The target was the histone acetyltransferase Rv0428c-like SH3 domain-containing protein.

Target sequence, possibly one domain of the protein: MPPRQFLLTAEPGIRVVVRYRIDDGLTDALGYLLDTSDNSCTVRTRTSDVEIPLAMVIAAKEVPPPPPRRQSVRHAGGSLPPA

Starting minibinder sequence: SIIEEILRLLKDGEGAKRAILRLFEILREEGVSEEDIEDIARYILRMAKMGLRAFEIIRIVVRYLKDEADGVSKERAERIASRLRRYYPKYNFQ

Structure prediction before any mutation:
């Protein structure tokens, strides 16, 4: 399925990876699809909401949820104490 | 093993399957815990079951390490990505 068609027809809230063009080449947004308009989609990643022009999208696919980890977070391999 | 099952499910050629094995080698060498490696392996297995290709999977894992993995520092995730870029420059791991 073409990535534009996939993003326009996908249910909001599904988990996706979107590969898109940037000034320095290609990158990926991995997260949850919040919405898609005629011109852009928004992907909520763990770190930010990323708005992506559909014209820049190279590929888009549904992906499975990430591993369920966390809440008692300490940075593994890091020596920094929690804040 | 879970890695053997991943390799069995992937529709890729041997070079791409070797890249999956190399990802696990890099994770271990960079000190990612056994618990986190097991979580990553199960994640890869789920992606393989959904029909994703090996290099798509590796890209998703790299992004996961940078953005979402609690047990992996940003510095470690970047070192992993950098090593993958050296082996596979045309795949643009970010």
């Amino acid at each position: 399925m073409p990535p534009r068609q996939f993003l326009l027809t996908a249910e909001p809230g599904i988990r996706v990876v979107v590969r898109y063009r940037i000034d320095d080449g290609l990158t990926d947004a991995l997260g949850y699809l919040l919405d898609t308009s005629d011109n852009s989609c928004t992907v909520r990643t763990r770190t930010s909401d990323v708005e992506i022009p559909l014209a820049m999208v190279i590929a888009a696919k549904e992906v499975p949820p990430p591993p369920p980890r966390r809440q008692s977070v300490r940075h593994a391999g890091g020596s920094l104490p929690p804040a | 093993s879970i890695i053997e099952e991943i390799l069995r499910l992937l529709k890729d050629g041997e070079g791409a399957k070797r890249a999956i094995l190399r990802l696990f080698e890099i994770l271990r060498e960079e000190g990612v815990s056994e618990e986190d490696i097991e979580d990553i392996a199960r994640y890869i297995l789920r992606m393989a079951k959904m029909g994703l290709r090996a290099f798509e999977i590796i890209r998703i894992v790299v992004r996961y390490l940078k953005d979402e993995a609690d047990g992996v520092s940003k510095e470690r995730a970047e070192r992993i990505a950098s090593r993958l870029r050296r082996y596979y420059p045309k795949y643009n791991f970010q």

All structures and effects on binding described here were predicted by computation, and none was measured.

The first step made the mutation R76->Y in helix 5 of the binder, where the arginine had no lasting contact with the target. The variant ranked about level with the parent, meaning the best design so far, and was not kept. The tyrosine also found no stable partner, which probably explains the indifference. Elsewhere, binder E35 gained a backbone hydrogen bond to target R70, without evident benefit.

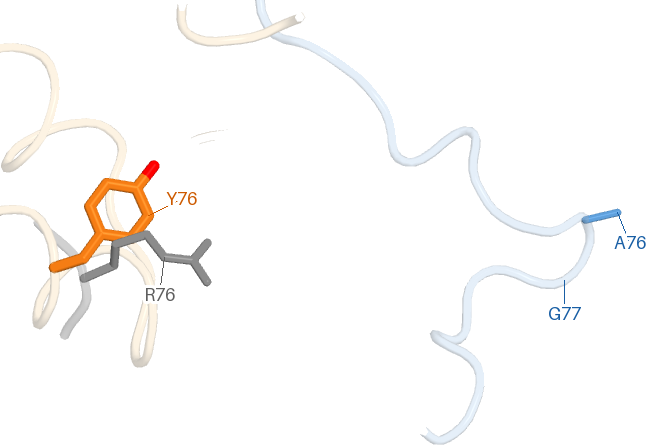
R76->Y near target A76 and G77, with the old side chain in gray, the new one in orange and target residues in blue. Here and below, any dashes link polar atoms that lie close in one sampled model; only those that persist from model to model count as bonds in the text.

R63->M changed a helix 4 arginine that hydrogen-bonded to target T27 and the backbone of D28, and lay against L30. The mutation was predicted to weaken binding and was dropped. Methionine rested on target D28 and L30 but made neither hydrogen bond. Those polar links seem to have mattered, since gains elsewhere, including a salt bridge from binder R59 to target D28, did not compensate.

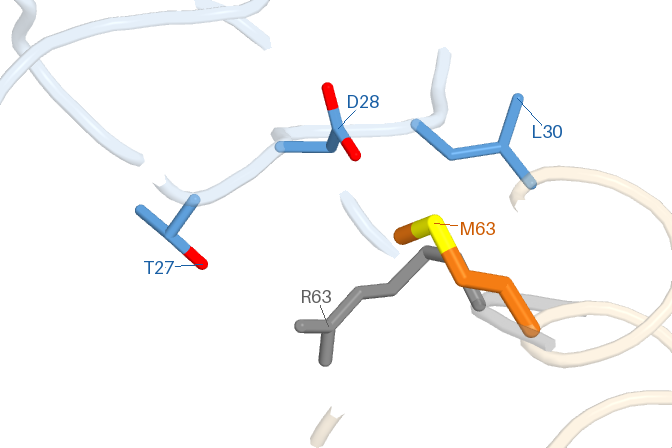
R63->M with target T27, D28 and L30.

In the binder's C-terminal loop, N92->Y replaced an asparagine that only grazed target R19 and L26. This variant was a better predicted binder and became the parent. The tyrosine itself merely brushed R19, while binder R59 gained a salt bridge to target D28. The benefit may have been indirect, as the ring's own contacts did not explain it.

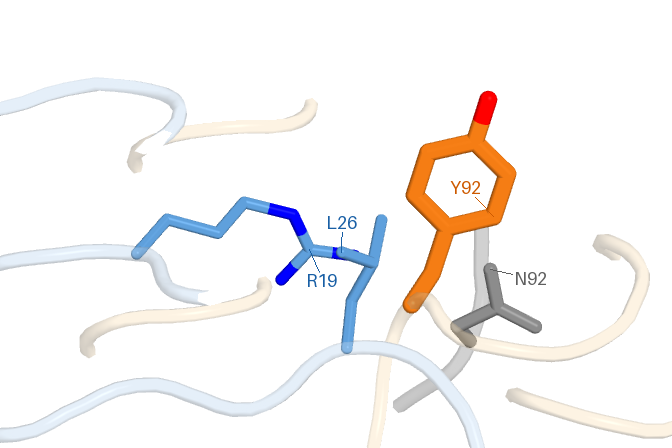
N92->Y beside target R19 and L26.

With Y92 in place, the next step was L52->F, at a loop leucine in light contact with target K61, E62 and V63. The calculation disfavored it, and leucine stayed. Phenylalanine settled against K61 and V63, but binder M50 lost its packing with target E62 and V63, as did binder E56 with target K61. The larger ring apparently made its contacts at its neighbors' expense.

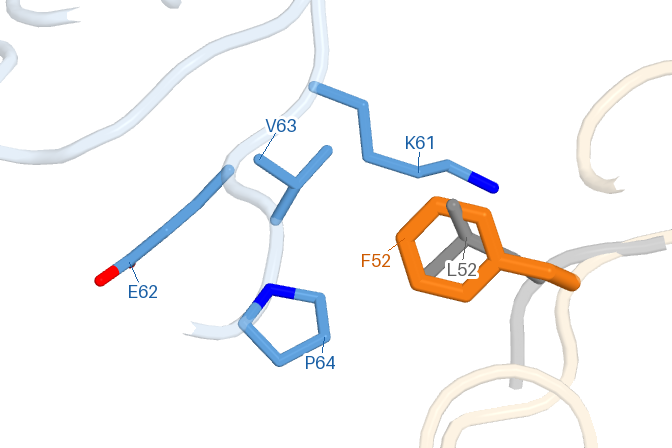
L52->F with target K61, E62, V63 and P64.

D67->E lengthened an acidic side chain in helix 4 that sat at the edge of target T45, R46 and T47. The variant ranked far lower than the parent and was discarded. Glutamate made only glancing contact with target T45 and R46, and the backbone hydrogen bond from binder Y91 to target R19 disappeared. These small differences did not readily account for so large an effect.

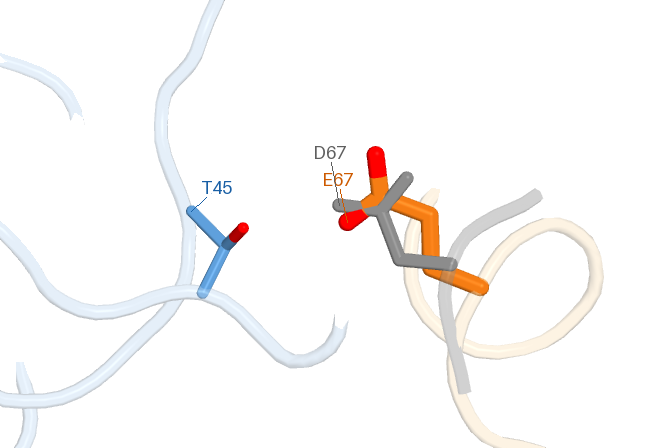
D67->E next to target T45.

E56->F put an aromatic ring in place of a helix 4 glutamate that lay along target K61 and formed a salt bridge with it. It was predicted to impair binding severely, so the parent stood. Phenylalanine touched target V17, A59 and K61, and binder D70 gained a salt bridge to target R46, but binder Y91 lost its bond to target R19. Added nonpolar contact was probably a poor exchange for the charge pair with K61.

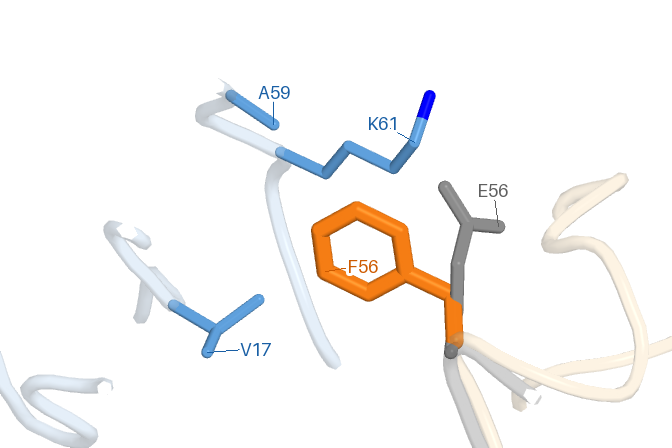
E56->F among target V17, A59 and K61.

The following step, Y91->H, altered the loop tyrosine that made the backbone hydrogen bond to target R19. The result was a poorer predicted binder and was set aside. Histidine kept no persistent contact with the target, although binder Q94 now reached target G25. A backbone bond can depend on the side chain, and the tyrosine may have held this loop in position.

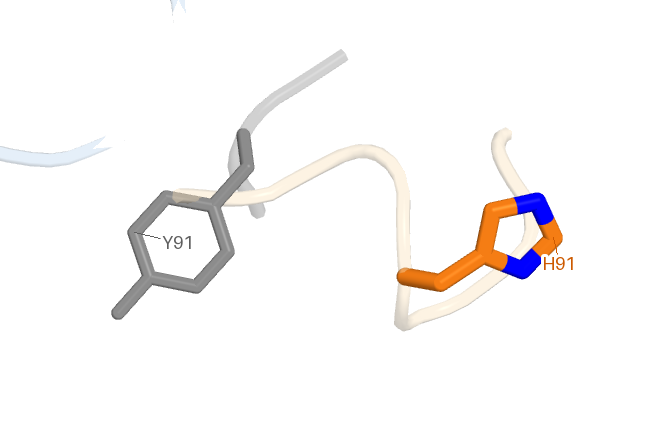
Y91->H, with the old binder laid onto the new pose and no target residue near enough to draw.

In helix 3, E35->D shortened a glutamate that formed a salt bridge with target R70 in the parent. This mutation ranked lower and was not carried forward. Aspartate still touched R70 and made a backbone hydrogen bond to it, but the salt bridge was gone, along with the bond from binder Y91 to target R19. The shorter acid likely lacked the reach to pair with the arginine's charged tip.

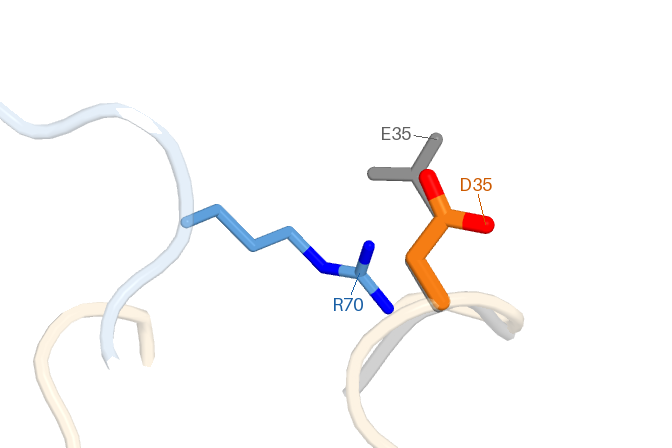
E35->D with target R70.

E56->Y returned to the helix 4 glutamate paired with target K61. The calculation strongly disfavored the change, and glutamate was retained. The variant could not be placed reliably on the target, so its contacts were unknown. Together with the phenylalanine result, this suggested that a bulky neutral ring could not stand in for the acid facing K61.

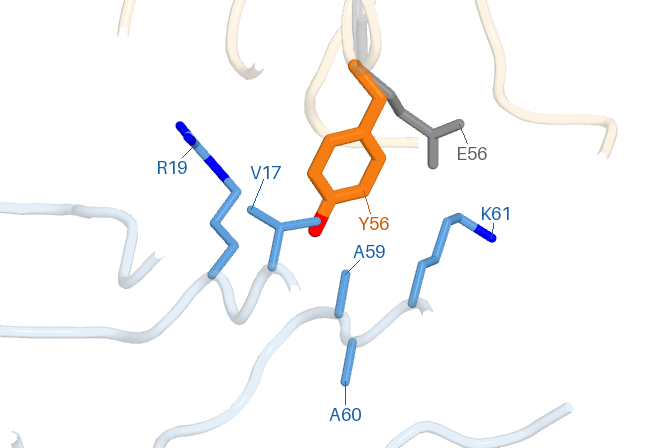
E56->Y with target V17, R19, A59, A60 and K61.

R59->L replaced a helix 4 arginine that lay against target R19, despite their like charges, and formed a salt bridge with target D28. Binding was predicted to weaken greatly, and the parent was unchanged. Leucine scarcely reached either residue. Binder R63 also lost its hydrogen bonds to target T27 and D28, and binder Y91 its bond to target R19, so the arginine may have helped organize the surrounding polar contacts.

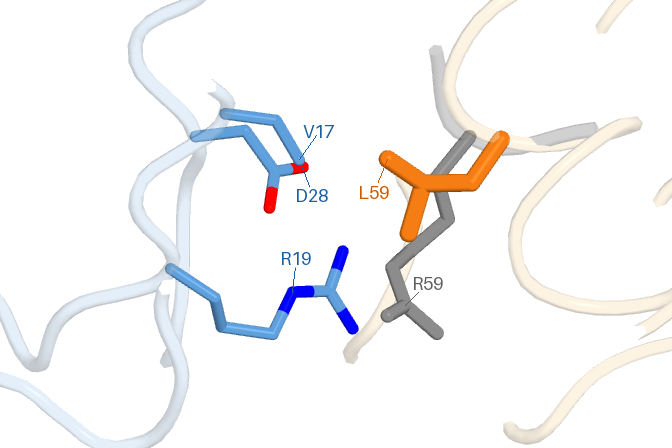
R59->L near target V17, R19 and D28.

Next came D36->W, at a helix 3 aspartate that made a salt bridge with target R70. The variant was a much poorer predicted binder and was dropped. Tryptophan only skimmed R70, and no other contacts changed. The likely cost was giving up a charge pair for a large ring that found little to rest on.

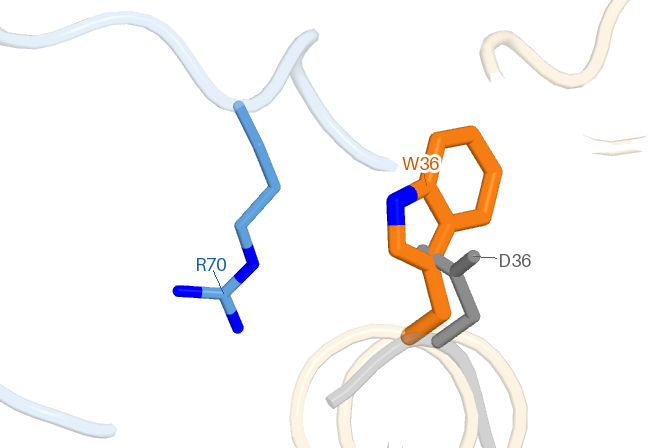
D36->W beside target R70.

Y43->R changed the helix 3 tyrosine that nestled against target P64, P66 and P67. It ranked far lower and was not adopted. No dependable model of the complex emerged, leaving no new contacts to interpret. Aromatic rings stack well on prolines, and a flexible, charged arginine presumably could not supply the same surface.

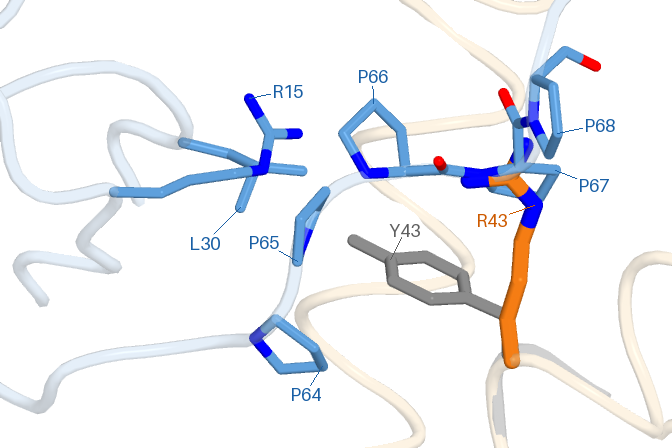
Y43->R, with the variant laid onto the earlier design's pose, near target R15, L30 and P64 to P68.

D36->A trimmed the helix 3 aspartate paired with target R70 down to a methyl group. The mutation was predicted to impair binding, and aspartate stayed. Alanine had no lasting target contact, and binder Y91 lost its bond to target R19. With both a small and a large neutral residue disfavored here, the missing charge was the probable common cause, and tryptophan's bulk may have added to its penalty.

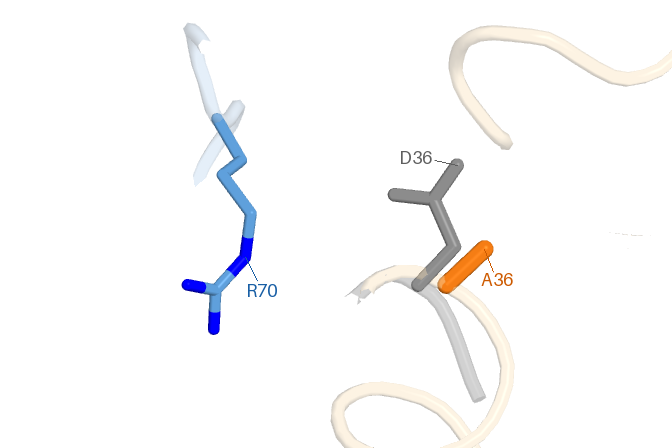
D36->A with target R70.

R59->E reversed the charge of the helix 4 arginine that touched target R19 and paired with target D28. This step was heavily disfavored by the calculation and was discarded. Glutamate formed a salt bridge with R19 but brought its negative charge close to D28. Binder I60 came away from target L30, and binder Y91 lost its bond to R19. The swap seems to have traded one repulsion for another while disturbing nearby contacts.

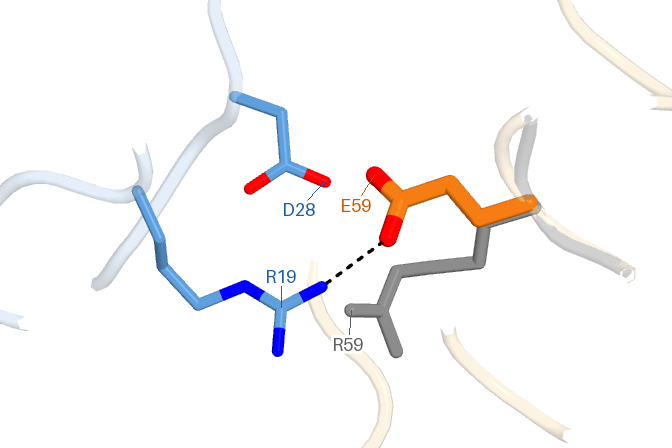
R59->E with target R19 and D28, the old binder laid onto the new pose.

Y43->I placed a branched aliphatic residue where the helix 3 tyrosine met target P64, P66 and P67. A far poorer predicted binder resulted, and tyrosine was kept. Isoleucine reached only P67, and hydrogen bonds were lost from binder R46 to the target P65 backbone and from binder Y91 to target R19. Hydrophobicity alone appeared insufficient, and spanning these prolines probably required the broad ring.

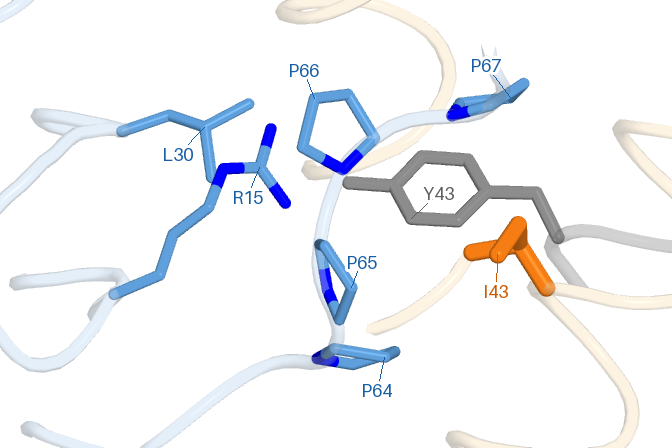
Y43->I near target R15, L30 and P64 to P67.

At the binder's C-terminus, Q94->N shortened a glutamine that loosely brushed target I22, D24, L26 and T27. The mutation was predicted to strengthen binding, and it joined Y92 in the new parent. Asparagine made a hydrogen bond to the backbone of target L26. The shorter, less flexible side chain plausibly allowed a defined interaction to replace diffuse contact.

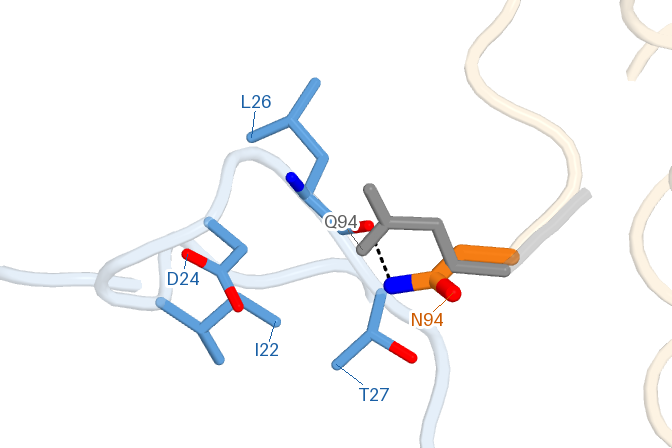
Q94->N among target I22, D24, L26 and T27.

R59->K kept the positive charge of the helix 4 arginine, which in this parent lay against target R19 with no salt bridge to D28. The variant ranked much lower and was not kept. Lysine did pair with target D28, but the binder shifted on the target. Binder E35 and Y43 gained polar contacts, while binder D39, R46 and M50 lost their links to target P67, P65 and V63, respectively. Taken with the leucine and glutamate results, this suggested that arginine's length and flat guanidinium group mattered beyond charge alone.

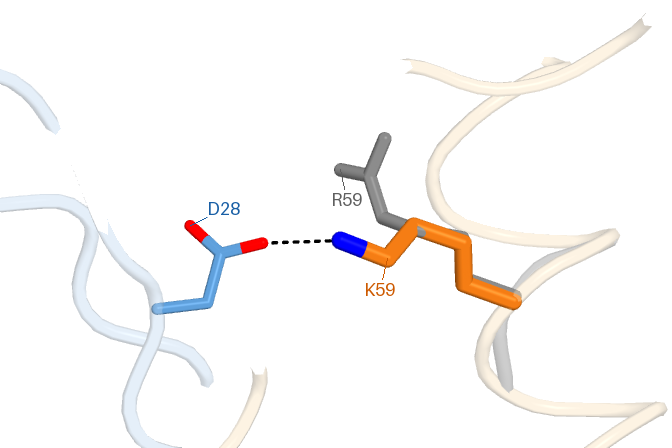
R59->K with target D28, the old binder laid onto the new pose.

The best design overall carried N92->Y and Q94->N. It ranked far higher than the starting minibinder, and its interface was predicted with confidence. In that model, binder Y92 rested on target L26 and made a backbone hydrogen bond to target R19.

Final sequence: SIIEEILRLLKDGEGAKRAILRLFEILREEGVSEEDIEDIARYILRMAKMGLRAFEIIRIVVRYLKDEADGVSKERAERIASRLRRYYPKYYFN

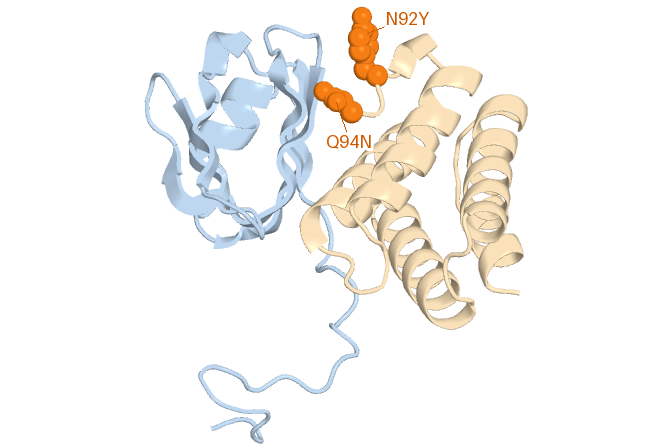
The final complex, with the target in pale blue, the binder in pale orange and the side chains that differ from the start as orange spheres.

The predictions favored a binder that covered the target's proline stretch, P64 to P67, with a tyrosine at position 43, supported by binder D39, R46, M47 and M50. Over the target's strands they favored glutamate at 56 for K61, arginine at 59 beside R19 and D28, and a hydrogen-bonding arginine at 63 for the D28 backbone. Near target R70, the preferred binder residues were glutamate at 35 and aspartate at 36. Binder I60 on target V17 and L30, Y64 on the prolines and E68 at target R15 and R46 also formed part of the interface, though they were never varied.

Both predicted gains came from the loosely engaged C-terminal loop, where tyrosines at 91 and 92 and asparagine at 94 suited target R19 and L26. The calculations argued against trading salt bridges or hydrogen bonds for nonpolar contact, and against enlarging binder L52 to phenylalanine. They also disfavored the charge-preserving swaps at binder positions 35, 59 and 67, where side-chain length and shape appeared to count.